Researcher: The target is a DUF5397 family protein from Acidithiobacillus: MPPLLENVLYNHEIRRVPMQPHIAGFPHPELIGTFRQFGPFGIPYQILKEGHDTVKGWTVEIEVPQTGERLEYPLKDALDDPEAR

The starting minibinder is: MSEEEKELFYKITLNFEKRILKIYSELNDEDDDDDDDEDDEEILRIYMRIFRIILNIFLKLFSED

Structure prediction before any mutation:
């Protein structure tokens, strides 16, 4: 039995990614909704959602709860930052 | 300011200064006539903004009075 349901779900992806098959989506979706800290400083931020795939790598949209500010932040820096709760 | 607060402030300043200087040295390379300069400048503005946010938070802690 062919997985026709998977084909219907993936038709959009197959059609739209002929040039960049390795860009299936944000590489670390598990980070979304989590809290981290800016470096070793103990200032928390929350990763709200994926940002953009740029030449310098992915970004994420973060929010600093203490100020309510939202900004884009390099994913590589977020991966290096310690987790917060 | 307590000694812990002074040390944390110093670490924040050094950390962001290194990030900024790294990007700034890439901007000064002078071999970049393409659009990569705009991406580097945007990241620099992001770091400057985060630095300002963190410092403002600590300034509030230090200005308890």
């Amino acid at each position: 039995m062919p997985p026709l349901l998977e084909n219907v779900l993936y038709n959009h992806e197959i059609r739209r990614v002929p040039m960049q098959p390795h860009i299936a989506g944000f590489p670390h979706p598990e980070l979304i909704g989590t809290f981290r800290q800016f470096g070793p400083f103990g200032i928390p931020y929350q990763i709200l959602k994926e940002g953009h795939d740029t030449v310098k790598g992915w970004t994420v949209e973060i929010e600093v709860p203490q100020t309510g500010e939202r900004l884009e932040y390099p994913l590589k820096d977020a991966l290096d930052d310690p987790e917060a709760r | 300011m307590s000694e812990e607060e002074k040390e944390l402030f110093y670490k924040i300043t050094l950390n962001f200064e290194k990030r900024i200087l790294k990007i700034y040295s890439e901007l000064n390379d002078e071999d970049d006539d393409d659009d990569d300069d705009e991406d580097d400048e945007e990241i620099l503005r992001i770091y400057m903004r985060i630095f300002r946010i963190i410092l403002n938070i600590f300034l509030k802690l230090f200005s308890e009075d």

Modeller: All structures and binding outcomes here are computational predictions, not measurements.

Researcher: What does L8N/D65Q do to binding?

Modeller: It is predicted to strengthen binding, making this mutant the reference. Binder Leu8 only grazes target Phe41, whereas Asn8 rests against it. Binder position 65 has no lasting contact either way. Elsewhere, binder Phe16 gains contact with target Phe38 as binder Ile54 loses it. Neither change can be credited alone.

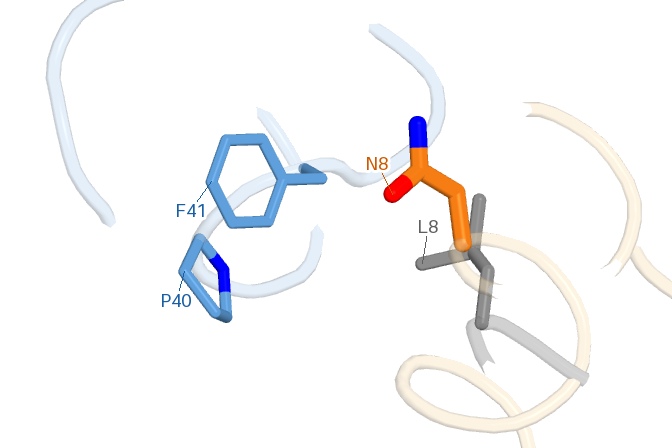
L8N beside target Pro40 and Phe41, with the old side chain gray, the new one orange and target residues blue. Only one of the repeated predictions is pictured each time, with dashes for its possible hydrogen bonds; the discussion ignores those that don't recur across predictions.

Researcher: I need a binder at least as good as the reference. Does N15M clear that bar?

Modeller: Yes, it is predicted to match it. Binder Asn15 has no stable partner, while Met15 reaches target Gly39, and binder Glu42 gains a hydrogen bond to target His52. These additions bring no clear benefit, so the reference stays.

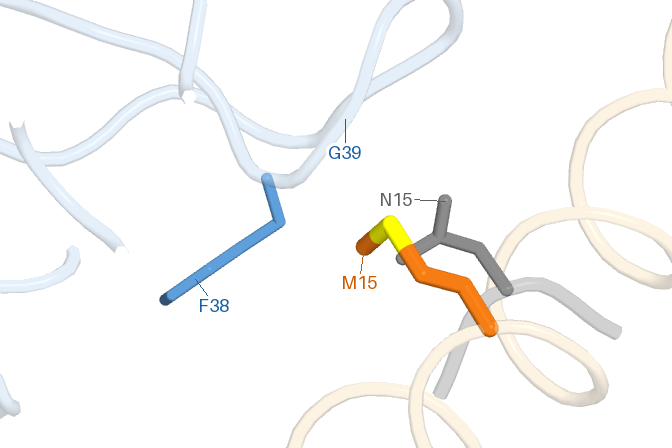
N15M beside target Phe38 and Gly39.

Researcher: Does F16A/Y47W bring about stronger binding?

Modeller: No, predicted binding weakens. In the reference, binder Phe16 lies against target Phe38, while binder Tyr47 meets target Pro74 and hydrogen-bonds to target Asp77. The mutant cannot be placed reliably. Alanine removes an aromatic ring and tryptophan replaces a phenol with something bulkier, so either could be responsible.

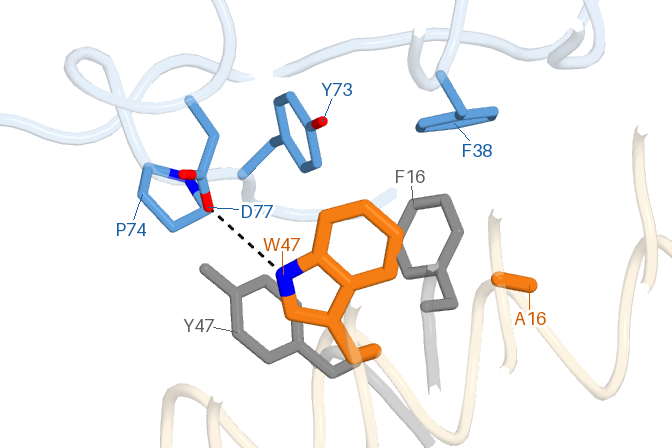
F16A/Y47W with target Phe38, Tyr73, Pro74 and Asp77.

Researcher: What is the expected outcome of E42L?

Modeller: Probably unchanged binding. Binder Glu42, on helix 2, sits near the similarly charged target Glu72. Leucine removes that possible repulsion but finds no steady contact, suggesting the charge pairing costs little. Glu42 stays in the binder.

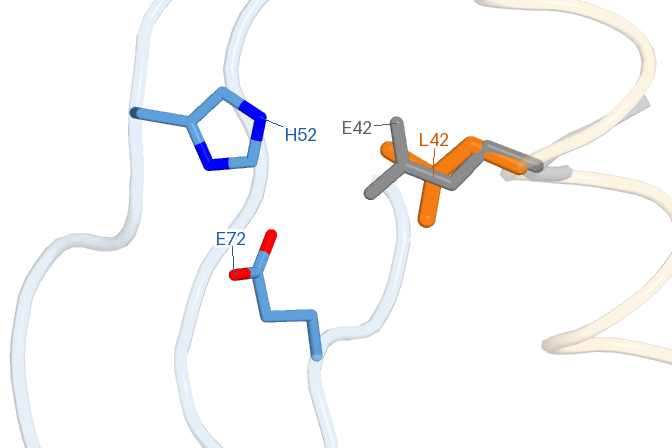
E42L near target His52 and Glu72.

Researcher: Is the I12L/F16M mutant worse at binding than the reference?

Modeller: Yes, it is predicted to be far worse. Binder Ile12 and Phe16, a helical turn apart, touch target Gly42 and Phe38 respectively, and the mutant has no dependable binding position. Both replacements are hydrophobic, so shape probably matters at one or both sites.

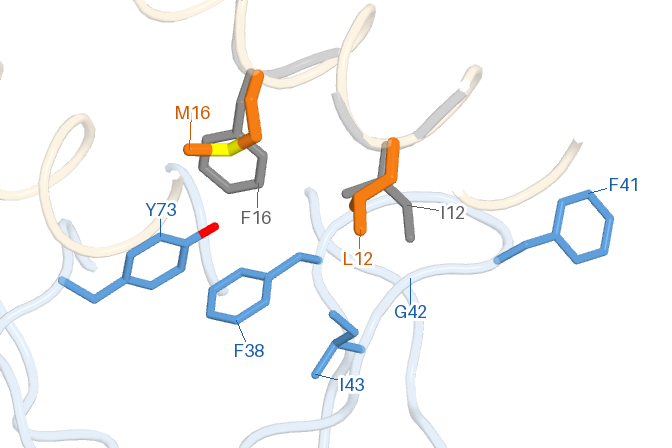
I12L/F16M laid onto the reference pose, with target Phe38, Phe41, Gly42, Ile43 and Tyr73.

Researcher: What does D39Q/I54R do to binding?

Modeller: It greatly weakens predicted binding, leaving the docking uncertain. In the reference, binder Asp39 hydrogen-bonds to the backbone of target Val55, and binder Ile54 leans on target Ile43. Putting charged arginine into a nonpolar contact is plausibly costly, though the glutamine may contribute too.

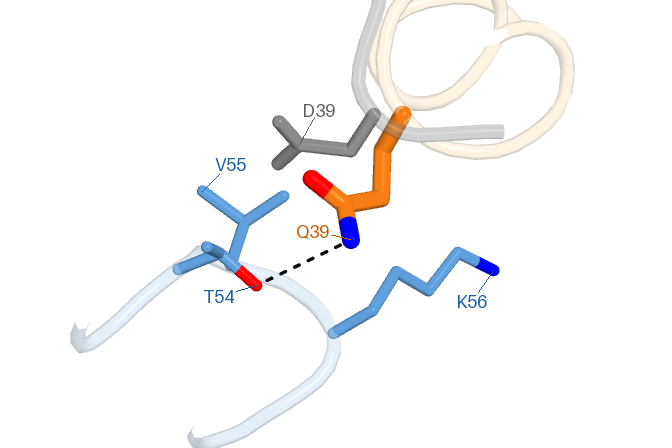
D39Q beside target Thr54, Val55 and Lys56.

Researcher: Is D40L at least as good as the reference?

Modeller: Yes, it is predicted to surpass it, and becomes the new reference. Binder Asp40 forms a salt bridge with target Lys56, whereas Leu40 packs against that lysine, whose long hydrocarbon stem can suit a nonpolar neighbour. The lysine also loses its bridge to binder Asp36 and gains one to binder Glu26. The benefit may come from combining packing with a new charge partner.

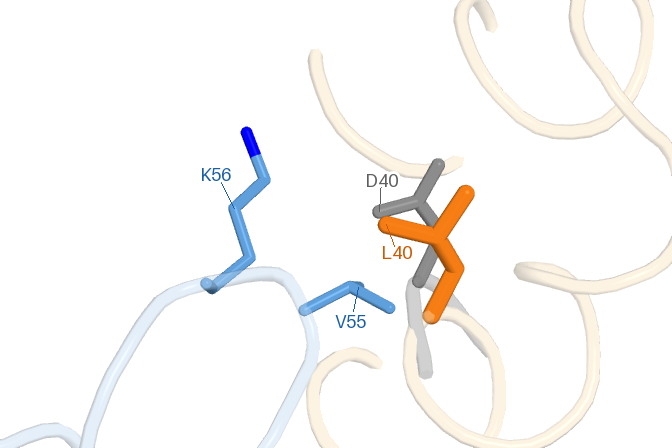
D40L beside target Val55 and Lys56.

Researcher: Does I57K bring about stronger binding?

Modeller: No, modelled binding weakens sharply. Binder Ile57, late in helix 2, nestles against target Ile43, Gln66 and Thr67. With lysine, no convincing arrangement emerges. Despite its polar neighbours, this site seems to suit a branched hydrophobic side chain better than a long charged one.

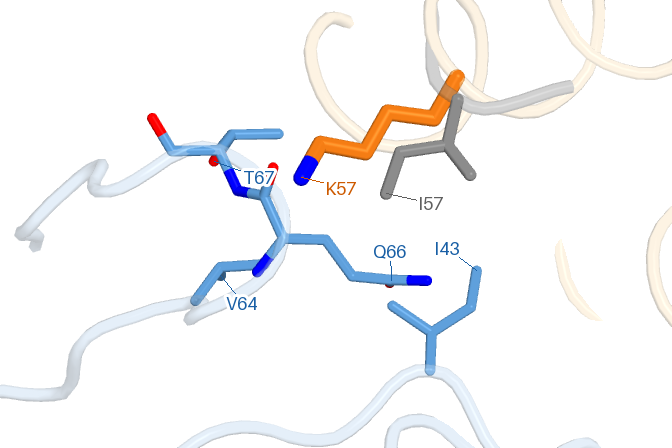
I57K laid onto the reference pose, with target Ile43, Val64, Gln66 and Thr67.

Researcher: What should I expect from D39Y?

Modeller: Probably diminished binding, by the prediction. Binder Asp39 touches target Thr54 and Val55, hydrogen-bonding to the latter's backbone. Tyrosine touches target Thr54 and Lys56 but loses that bond, and the lysine trades binder Glu26 for Asp36 as its partner. The short carboxylate probably fits this backbone better than a large ring.

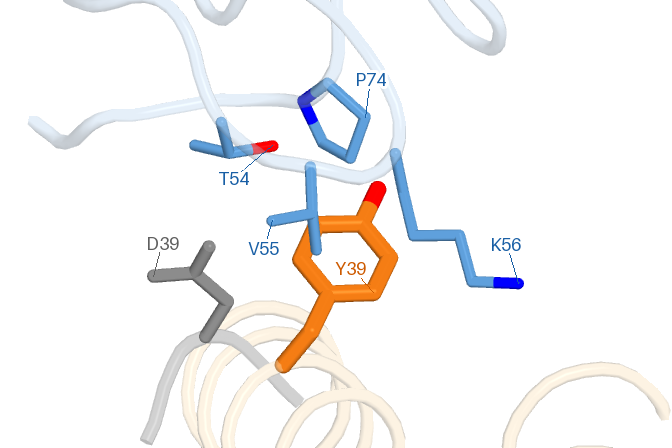
D39Y with target Thr54, Val55, Lys56 and Pro74.

Researcher: Is I12M worse at binding than the reference?

Modeller: No, it is computed to be equivalent. Binder Ile12 now only brushes target Phe38, Phe41 and Ile43, while methionine settles against target Gly42 and Ile43. Extra nonpolar contact here is apparently insufficient, and the change is not kept.

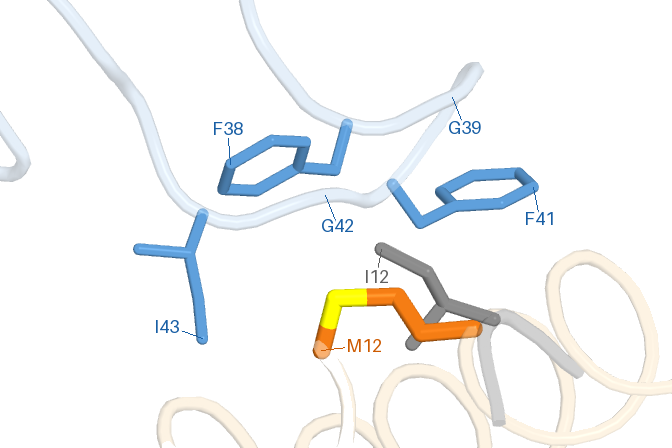
I12M with target Phe38, Gly39, Phe41, Gly42 and Ile43.

Researcher: What does I12T/I46S do to binding?

Modeller: It greatly strengthens predicted binding, and both changes carry forward. Where isoleucine made glancing contact, binder Thr12 fits against target Phe38 and Phe41 and hydrogen-bonds to the latter's backbone. Binder Ile46 rests on target Glu72 and Tyr73, whereas Ser46 bonds to that glutamate's backbone. Binder Met1 and Phe9 also gain contact with target Phe41. Small hydroxyl side chains may satisfy exposed backbone groups, but their separate contributions are unknown.

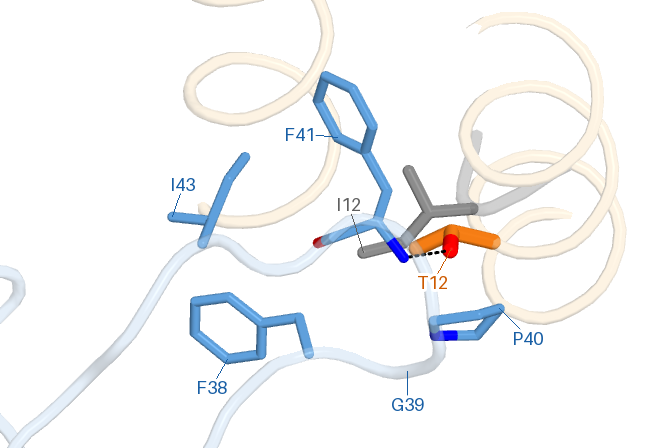
I12T with target Phe38, Gly39, Pro40, Phe41 and Ile43.

Researcher: I need to at least match this reference. Does F16V manage that?

Modeller: No, it is predicted to fall far short. Binder Phe16 sits against the rings of target Phe38 and Tyr73, and the mutant has no trustworthy placement. Valine is probably too short to span this aromatic patch, and it also favors helices less.

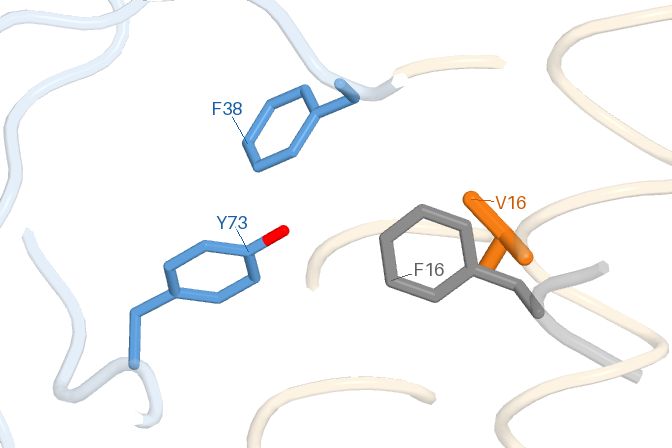
F16V beside target Phe38 and Tyr73.

Researcher: Does N15M bring about stronger binding on the current reference?

Modeller: Yes, stronger binding is predicted, and the change is kept. Binder Met15 again reaches target Gly39, where asparagine had no steady partner. This time, binder Thr12 adds a hydrogen bond to the backbone of target Phe38, and binder Lys11 and Arg19 pack against target Pro40 and Asp77 respectively. Since the same change was neutral earlier, its value seems to depend on the changes adopted since.

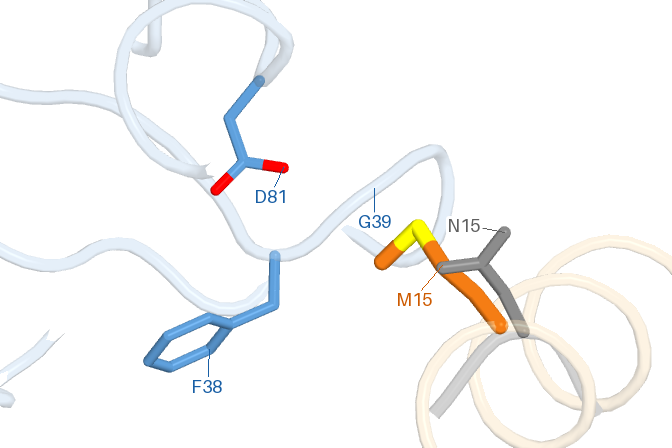
N15M with target Phe38, Gly39 and Asp81.

Researcher: What is the expected outcome of Y24E/I54T?

Modeller: Greatly diminished binding is expected. Binder Ile54 fits against target Phe38, Phe41 and Ile43, while threonine scarcely reaches the last of these. Losing that hydrophobic packing is a likely cause. Binder position 24 has no stable target contact either way, but an effect on the binder's fold cannot be excluded.

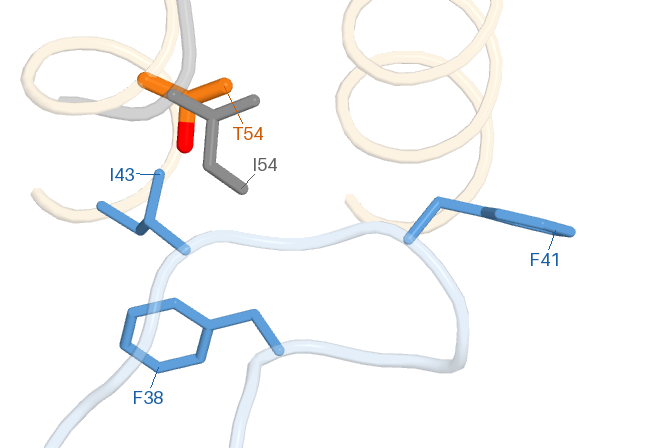
I54T beside target Phe38, Phe41 and Ile43.

Researcher: Is Y47T worse at binding than the reference?

Modeller: Yes, far worse in the prediction. Binder Tyr47 lies on target Pro74 and hydrogen-bonds to target Asp77, while the mutant gives no reliable complex. Threonine retains a hydroxyl but presumably lacks the reach and ring surface for these roles.

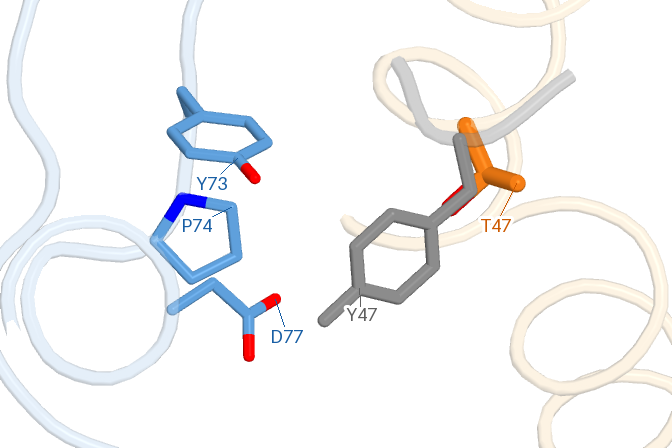
Y47T with target Tyr73, Pro74 and Asp77.

Researcher: What does F9L do to binding?

Modeller: It severely weakens modelled binding. Binder Leu9 still touches target Phe41, as phenylalanine does, but binder Thr12, Ile54 and Phe58 all lose their packing against it. The ring at binder position 9 may therefore organize a cluster involving both helices.

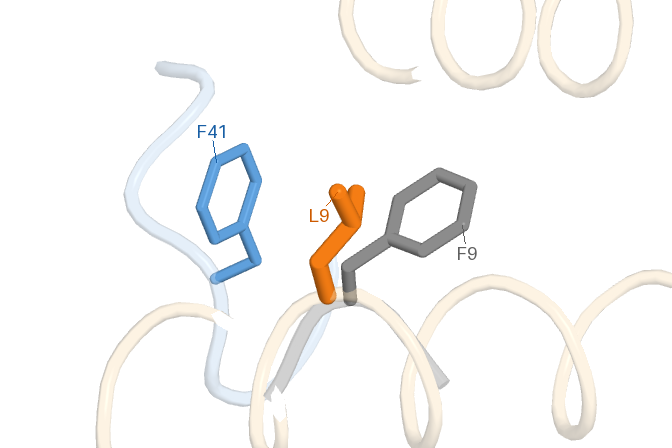
F9L beside target Phe41.

Researcher: Which design is best overall?

Modeller: The one carrying L8N/I12T/N15M/D40L/I46S/D65Q, predicted to bind far better than the start: MSEEEKENFYKTTLMFEKRILKIYSELNDEDDDDDDDEDLEEILRSYMRIFRIILNIFLKLFSEQ

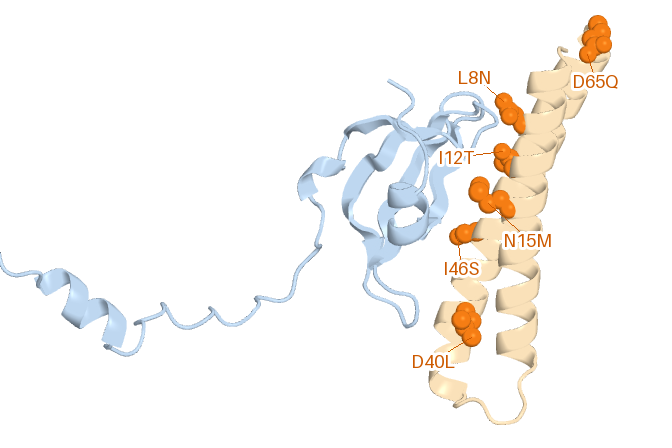
The final complex, with the target pale blue, the binder pale orange and side chains that differ from the start as orange spheres.

Researcher: What does this target want from a binder?

Modeller: The predictions favor aromatic rings at binder positions 9, 16 and 47: phenylalanine against target Phe41, phenylalanine against target Phe38 and Tyr73, and tyrosine reaching target Pro74 and Asp77. Binder Ile54 and Ile57 supply hydrophobic packing around target Ile43. Binder Arg49, Ile50 and Ile53 also line the interface, though no mutant tests them.

Around that core, they favor short polar side chains that bond to the target's backbone: binder Asp39, and Thr12 and Ser46 as a pair. Binder Leu40 suits target Lys56, and binder Met15 helps beside target Gly39 once the other changes are present.

They disfavor shrinking the aromatic residues, lysine at binder position 57 and tyrosine at 39. Polar or charged replacements at binder position 54 also look unfavorable, though that evidence comes only from paired changes.